# Residue replacements in a nanobody against a jacalin-type lectin domain

The nanobody covers a patch of β-strands and adjoining loops on a jacalin-type lectin domain-containing protein from Oscillatoriophycideae. This surface mixes aromatic and aliphatic side chains with polar and charged ones. All structures here are computed, and every statement about binding comes from a prediction of the interface, not a measurement.

Target sequence: MAIIKDSAGKQIQYVHGGLNPDGSQWCGEGFRAHKSWGGTYTIEFNRKFLKEPALMCTIYGDEEQTCQMSIAVVELFSFHFVCITSLPDIPCDCGFTFIAFGEI

Starting nanobody: QVQLQESGGGLVQAGGSLRLSCAASGFTSSTNSNGWYRQAPGKEREFVAWIFSSGFIQYADSVKGRFTISRDNAKNTVYLQMNSLKPEDTAVYYCARNDITDDYPEDYWGQGTQVTVSS

Structure prediction before any mutation:
């Protein structure tokens, strides 16, 4: 997690992380994460944004099926987001990375 | 006091249908997600179906195509229509709600309702 100030004193926070298929984190800080059920992950920001942040997620893994996996954000709030990793027809566990940016 | 009140459980023959209801009362937040879990004797509680605050719906593989979750926001009630029931669907069904107040999410559970599917 990092905070940047502009010349007007506005604070911009970014939070980044990487998650394993089981929901444990392998990189980043400033958040907590857990897996609820197959392919469904919740990421809670330690410090909330003023509004919903800009969020980018991408699939990341070393399994044979990784190239067929997709990720979708199904809830996005100033304090957390929820995403689902899936094969074309079925939610399935997969690692991913994310970056969130926003004013605080 | 906040409450989740389940109803609609019972005994049904295989191939039959049941509709569970979960009425929510006392909640002041309009931002919530809702769903159902089940627990058979001697097993861990397992996910059945969920409606996210966005309206996106997810089902467990074992019930997809047979169960339908829906929500009536005006009545603060969540439903689970269970069709083509099998003996392995026998469990206590719990409704669950994640409610967000002042950007603080909190989980709530109902008391559970028994569903028994006979051969």
């Amino acid at each position: 997690m990092a905070i940047i100030k502009d010349s007007a004193g506005k604070q911009i926070q970014y939070v980044h992380g990487g998650l394993n298929p089981d929901g444990s984190q392998w990189c980043g800080e400033g958040f907590r994460a857990h897996k609820s059920w197959g392919g469904t992950y919740t990421i809670e920001f330690n410090r909330k944004f003023l509004k919903e942040p800009a969020l980018m997620c991408t699939i990341y893994g070393d399994e044979e099926q990784t190239c067929q996996m997709s990720i979708a954000v199904v809830e996005l709030f100033s304090f957390h987001f929820v995403c689902i990793t899936s094969l074309p027809d079925i939610p399935c566990d997969c690692g991913f990375t994310f970056i969130a940016f926003g004013e605080i | 006091q906040v409450q989740l009140q389940e109803s609609g459980g019972g005994l049904v023959q295989a191939g039959g249908s049941l509709r569970l209801s979960c009425a929510a009362s006392g909640f002041t937040s309009s931002t919530n997600s809702n769903g159902w879990y089940r627990q058979a004797p001697g097993k861990e509680r397992e996910f059945v179906a969920w409606i996210f605050s966005s309206g996106f719906i997810q089902y467990a593989d074992s019930v997809k195509g047979r169960f339908t979750i829906s929500r009536d926001n005006a009545k603060n009630t969540v439903y689970l229509q269970m069709n083509s029931l099998k003996p392995e669907d026998t469990a206590v069904y719990y409704c669950a709600r994640n409610d967000i107040t002042d950007d603080y999410p909190e989980d709530y559970w109902g008391q559970g309702t028994q569903v028994t599917v006979s051969s």

Residues are numbered sequentially along each chain, not by an antibody scheme. At the start, binder Tyr37, Phe47, Trp50 and Gln58 gather around target Trp37. In the binder's CDR2 loop, Phe52 and Phe56 cover target Val74 and Ile84, while Ser53 hydrogen-bonds to target Glu75. CDR1 meets target Phe77, and CDR3 reaches both Phe77 and Phe79.

## S53A/T101M

S53A/T101M is expected to help. Binder Ala53 gives up serine's side-chain hydrogen bond to target Glu75, but keeps the backbone one and now rests against target Phe77. Met101 reaches target Phe79, where threonine had no steady partner. Nearby, binder Ser54 gains a backbone hydrogen bond to Glu75, and Phe52 trades several contacts for target Trp37. Added nonpolar contact with the two phenylalanines may explain the gain, though neither replacement is tested alone. Both are carried forward.

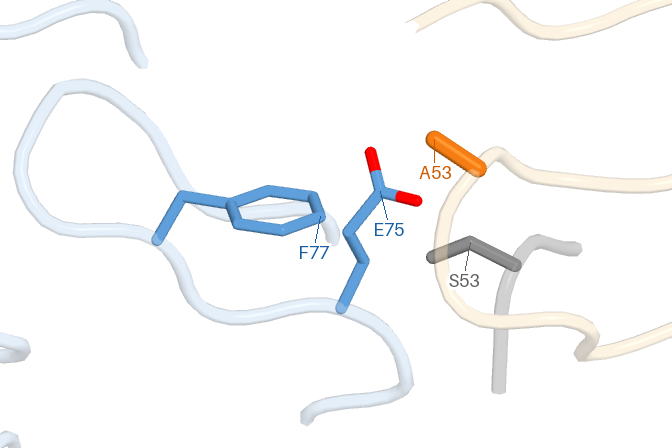
S53A beside target Glu75 and Phe77, with the old side chain gray, the new one orange and target residues blue. In every panel, a dashed line is a polar contact in that particular model; some don't hold up in repeat predictions, and the text doesn't count them.

## T31E/A53S/I57T

T31E/A53S/I57T is expected to hurt badly relative to the best design so far. Binder Glu31 still touches target Phe77 and position 57 stays out of contact, but the pose shifts and binder Ser54 loses its hold on target Glu75. Ser53 does not recover its side-chain hydrogen bond. One plausible cause is repulsion between the new carboxylate and Glu75.

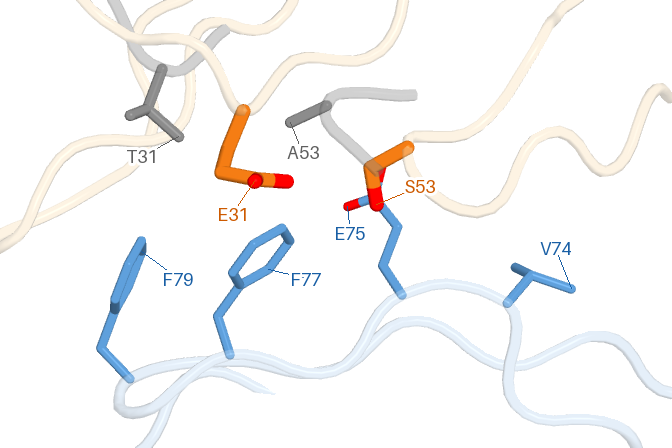
A53S and T31E with target Val74, Glu75, Phe77 and Phe79.

## A53K/S54Y/Y104D

A53K/S54Y/Y104D is expected to hurt greatly. The variant cannot be placed reliably on the target, so its new contacts are unknown. Binder Ala53 and Ser54 sit close enough to target Glu75 for backbone hydrogen bonds, which may leave little room for lysine and tyrosine. Asp104 also removes the ring that lay against target Arg32.

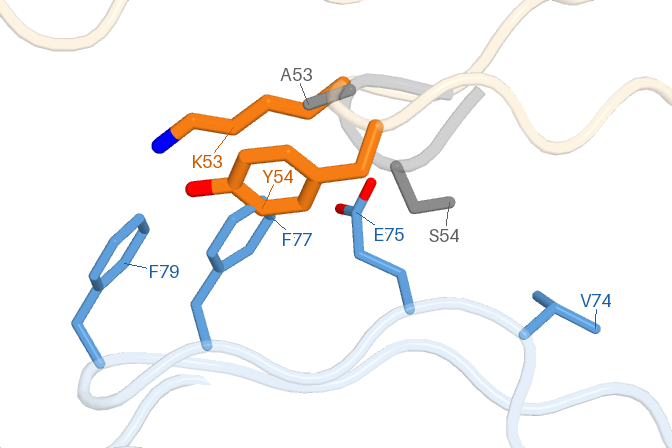
A53K and S54Y laid onto the earlier pose, near target Val74, Glu75 and Phe77.

## F52T/A53T/P105K

Together, the replacements F52T/A53T/P105K are expected to hurt severely, and no dependable pose emerges. Threonine probably cannot span target Trp37, Thr40 and Val82 as binder Phe52 does. The variant also puts a branched side chain at position 53 and removes the rigid proline that meets target Glu44.

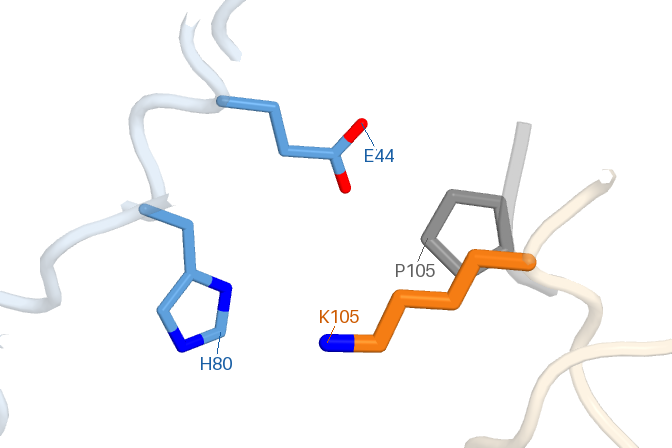
P105K laid onto the earlier pose, with target Glu44 and His80.

## F52D/Q58I

F52D/Q58I is expected to hurt by a wide margin, leaving the binding mode uncertain. In the existing pose, aspartate would bring a charge into a largely nonpolar site. Isoleucine cannot supply the hydrogen bonds that binder Gln58 makes to target Trp37 and Thr40.

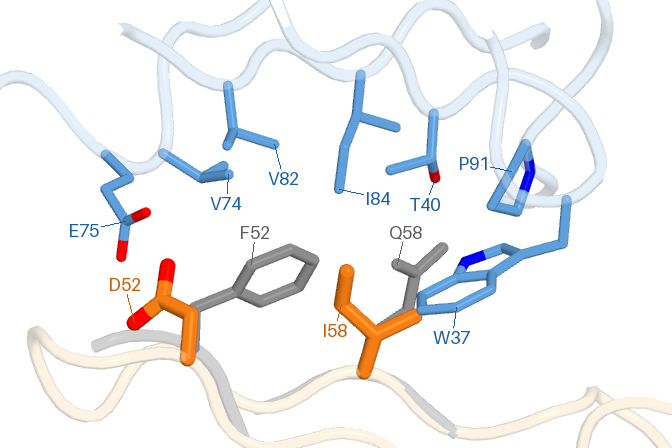
Q58I and F52D on the earlier pose, among target Trp37, Thr40 and Val82.

## W50Y/A53Q/Q58F

The variant W50Y/A53Q/Q58F is expected to hurt substantially and has no trustworthy placement. It shrinks the binder ring at position 50, against target Trp37, and removes the hydrogen-bonding amide at 58. Gln53 may also crowd target Glu75 and Phe77.

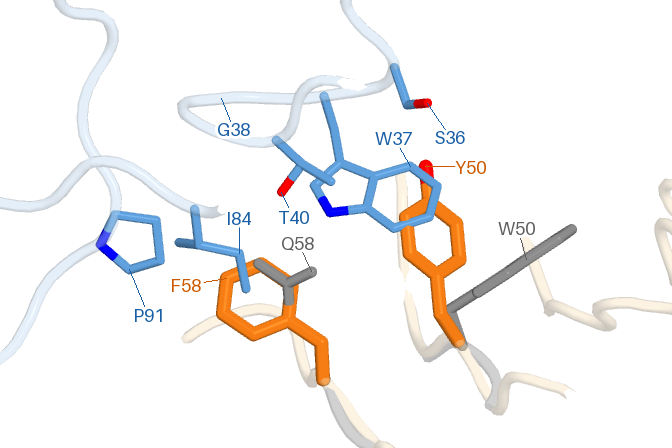
Q58F and W50Y on the earlier pose, around target Trp37, Gly38 and Thr40.

## A53E/S54L

A53E/S54L is expected to hurt sharply, with no clear pose to inspect. Both replacements enlarge small binder residues that lie along target Val74 and Glu75. Glu53 would approach a like charge, and Leu54 lacks a hydroxyl to bond with the Val74 backbone.

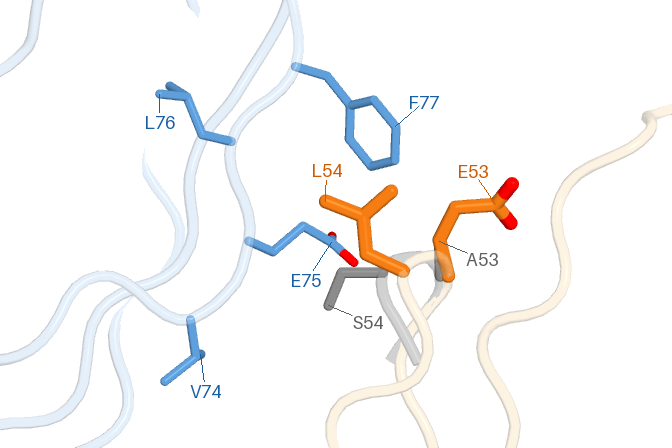
S54L and A53E on the earlier pose, along target Val74, Glu75, Leu76 and Phe77.

## N34D/S54N/Q58F

Combining N34D/S54N/Q58F is expected to hurt heavily, and the complex is poorly defined. Binder Asn34 has no steady target contact, so any effect there may be indirect. The other replacements probably disturb the hydrogen bonds from Ser54 to target Val74 and from Gln58 to target Trp37 and Thr40.

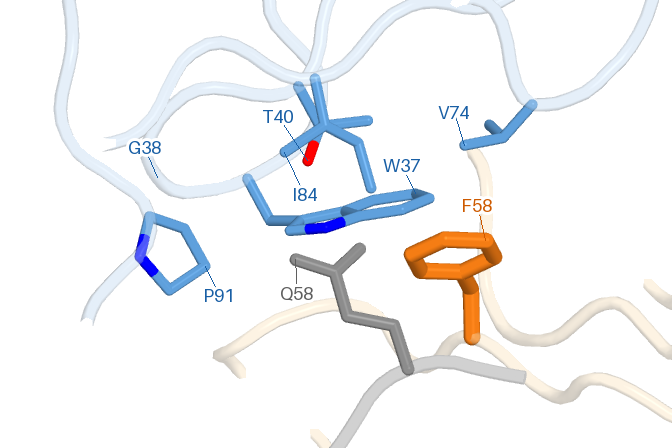
Q58F with target Trp37, Gly38, Thr40 and Pro91.

## F52I/F56M

F52I/F56M is expected to hurt greatly and yields no reliable pose. Both binder positions stay hydrophobic, but lose the rings covering target Trp37, Val74, Val82 and Ile84. This suggests that shape or aromatic character matters at one or both.

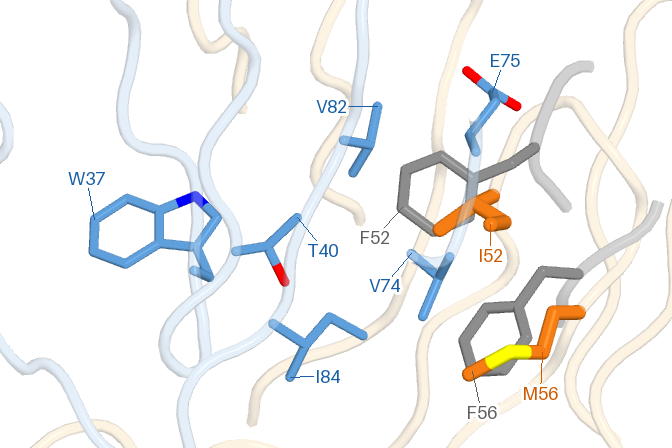
F52I and F56M with target Trp37, Val74, Val82 and Ile84.

## T31Y/I100R/D107K

T31Y/I100R/D107K is expected to help. Where threonine touched only target Phe77, binder Tyr31 also lies against Phe79 and His80 and hydrogen-bonds to Glu75. Arg100 gives up isoleucine's contacts with Phe77 and His80, keeps Phe79 and forms a salt bridge with target Glu44. Binder position 107 has no steady contact before or after, and Met101 leaves Phe79.

Tyrosine and arginine both pair a packing surface with a hydrogen-bond donor, which plausibly suits an aromatic patch flanked by glutamates. Their separate contributions are unknown. All three replacements join S53A/T101M in the best design so far.

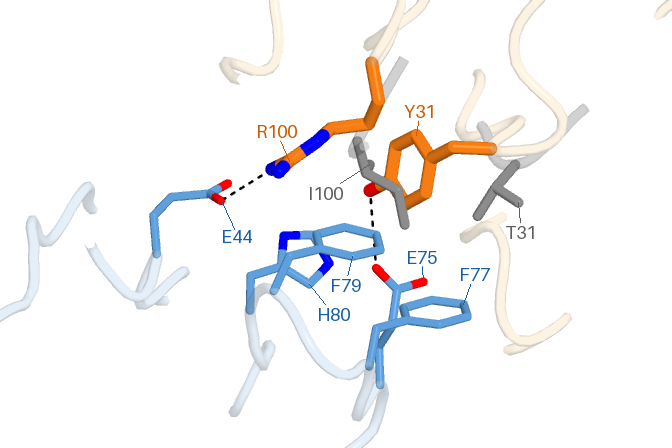
I100R and T31Y, with the old binder laid onto the new pose, beside target Glu44, Glu75, Phe77, Phe79 and His80.

## S54N/Y104E

Against this updated design, S54N/Y104E is expected to hurt badly. Binder Asn54 touches target Val74 but loses serine's hydrogen bonds to Val74 and Glu75. Glu104 fails to keep tyrosine's contact with target Arg32, despite their opposite charges. The salt bridge from binder Arg100 to target Glu44 also disappears, suggesting that the disturbance spreads.

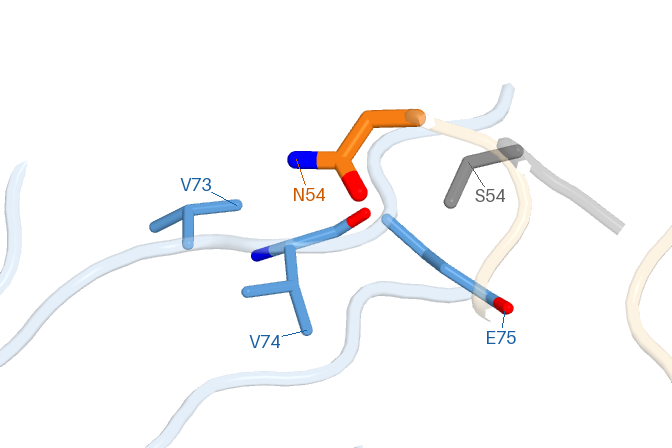
S54N beside target Val73, Val74 and Glu75.

## Y31L/W50F/F52H

Y31L/W50F/F52H is expected to hurt severely, and the binder's placement becomes uncertain. Leu31 cannot reproduce tyrosine's hydrogen bond to target Glu75, and Phe50 offers target Trp37 a smaller ring. His52 may be too polar for target Val82.

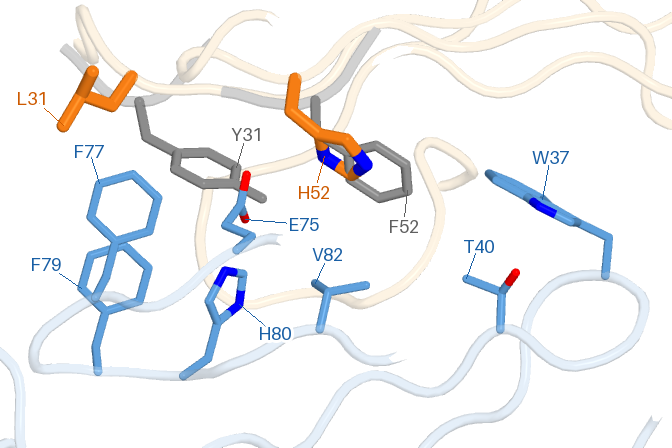
Y31L and F52H on the earlier pose, with target Trp37, Glu75, Phe77 and Val82.

## Y104E/P105K

The CDR3 pair Y104E/P105K is expected to hurt a great deal. The pose shifts, and these positions lose their contacts with target Arg32 and Glu44. Glu104 only grazes target Lys48, while Lys105 finds no steady partner. Potential charge pairs appear to be poor substitutes for the packing of tyrosine and proline.

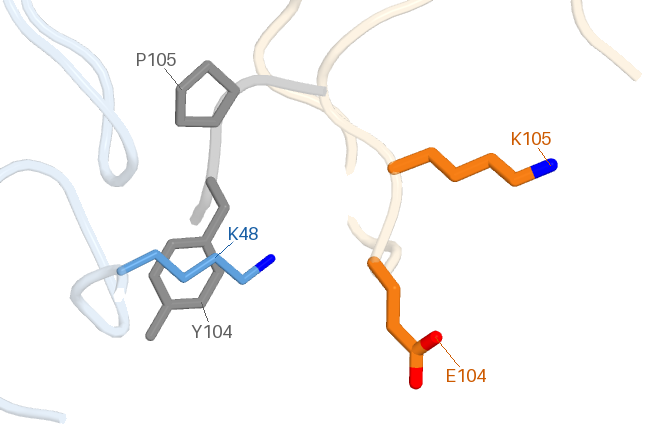
P105K and Y104E near target Lys48, with the old binder laid onto the new pose.

## Y31H/W50V/Y104F

Y31H/W50V/Y104F is expected to hurt strongly, with no credible pose. Val50 removes the broad ring facing target Trp37, and His31 may fall short of target Glu75. Phe104 loses only a hydroxyl, but its effect cannot be separated from the others.

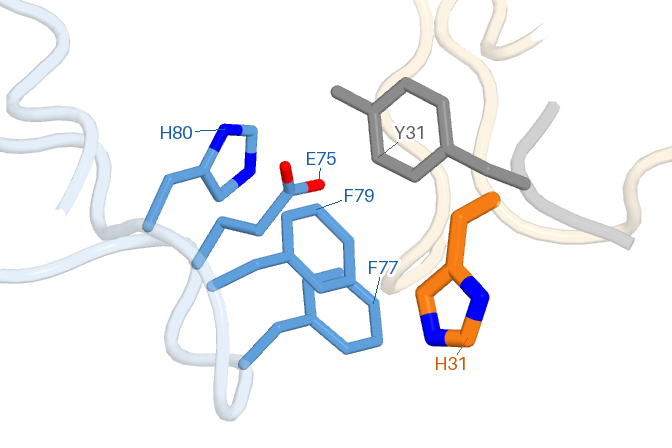
Y31H on the earlier pose, with target Glu75, Phe77, Phe79 and His80.

## W50R/F52K/P105N

Introducing W50R/F52K/P105N is expected to hurt greatly and leaves the interface unresolved. Flexible cations replace the binder rings on target Trp37 and Val82, where burying charge is probably costly. Asn105 may also loosen CDR3 beside target Glu44.

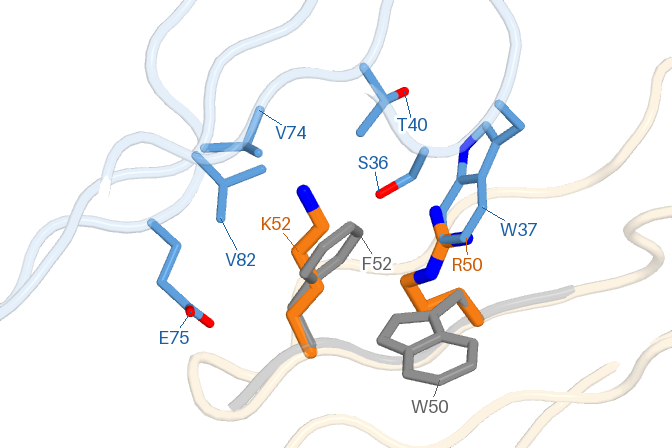
F52K and W50R on the earlier pose, near target Trp37, Glu75 and Val82.

## F56I/P105L

F56I/P105L is expected to hurt, though less than the preceding variant. Binder Leu105 adds a backbone hydrogen bond to target Glu44 and contact with His80. However, Ile56 keeps target Val74 while losing Ile84, and binder Ser54 loses target Glu75. The losses in CDR2 may outweigh the gains elsewhere, but the contacts alone do not settle this.

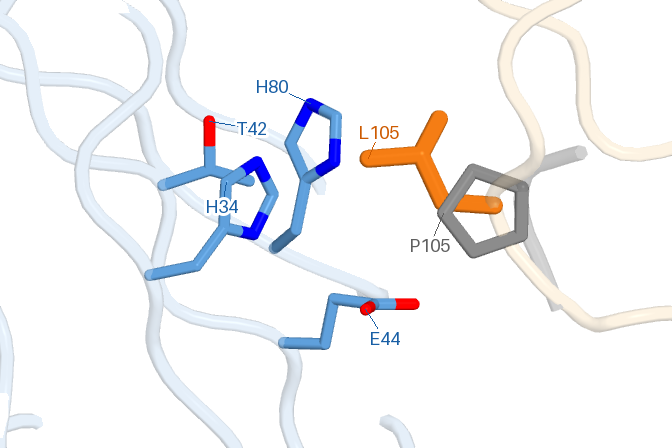
P105L among target His34, Thr42, Glu44 and His80.

## W50Y/F52N/R100L

W50Y/F52N/R100L is expected to hurt heavily, and no pose can be assigned with confidence. Leucine cannot form binder Arg100's salt bridge with target Glu44. The smaller residues at 50 and 52 probably cover target Trp37 and Val82 less well.

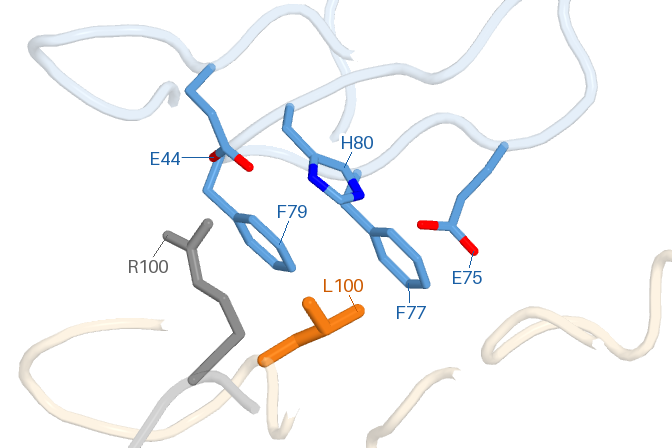
R100L on the earlier pose, with target Glu44, Phe79 and His80.

## T31Y/S53A/I100R/T101M/D107K

The best design overall carries these five replacements. Together they are expected to help greatly relative to the start, and the interface is predicted with confidence.

Final nanobody: QVQLQESGGGLVQAGGSLRLSCAASGFTSSYNSNGWYRQAPGKEREFVAWIFASGFIQYADSVKGRFTISRDNAKNTVYLQMNSLKPEDTAVYYCARNDRMDDYPEKYWGQGTQVTVSS

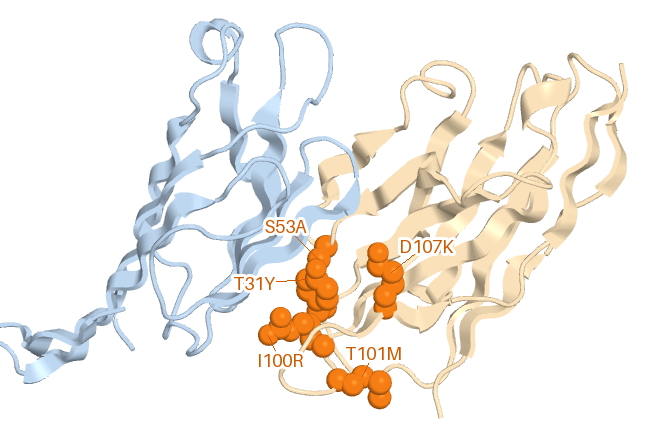
The whole final complex, with the target pale blue, the binder pale orange and side chains that differ from the start as orange spheres.

Because every variant changes several residues, preferences at single positions remain inferences. The predictions favor an aromatic core of binder Trp50, Phe52 and Phe56 over target Trp37, Val74, Val82 and Ile84, with Gln58 supplying hydrogen bonds. They favor small residues, alanine at 53 and serine at 54, where CDR2 runs against target Glu75. Around target Phe79, they favor binder Tyr31 and Arg100, which combine packing with polar bonds to Glu75 and Glu44, and they favor keeping Tyr104 and Pro105 against target Arg32 and Glu44.

The predictions disfavor combinations that shrink or charge the aromatic core, enlarge positions 53 and 54, make position 58 nonpolar, or place acidic side chains at 31, 53 or 104.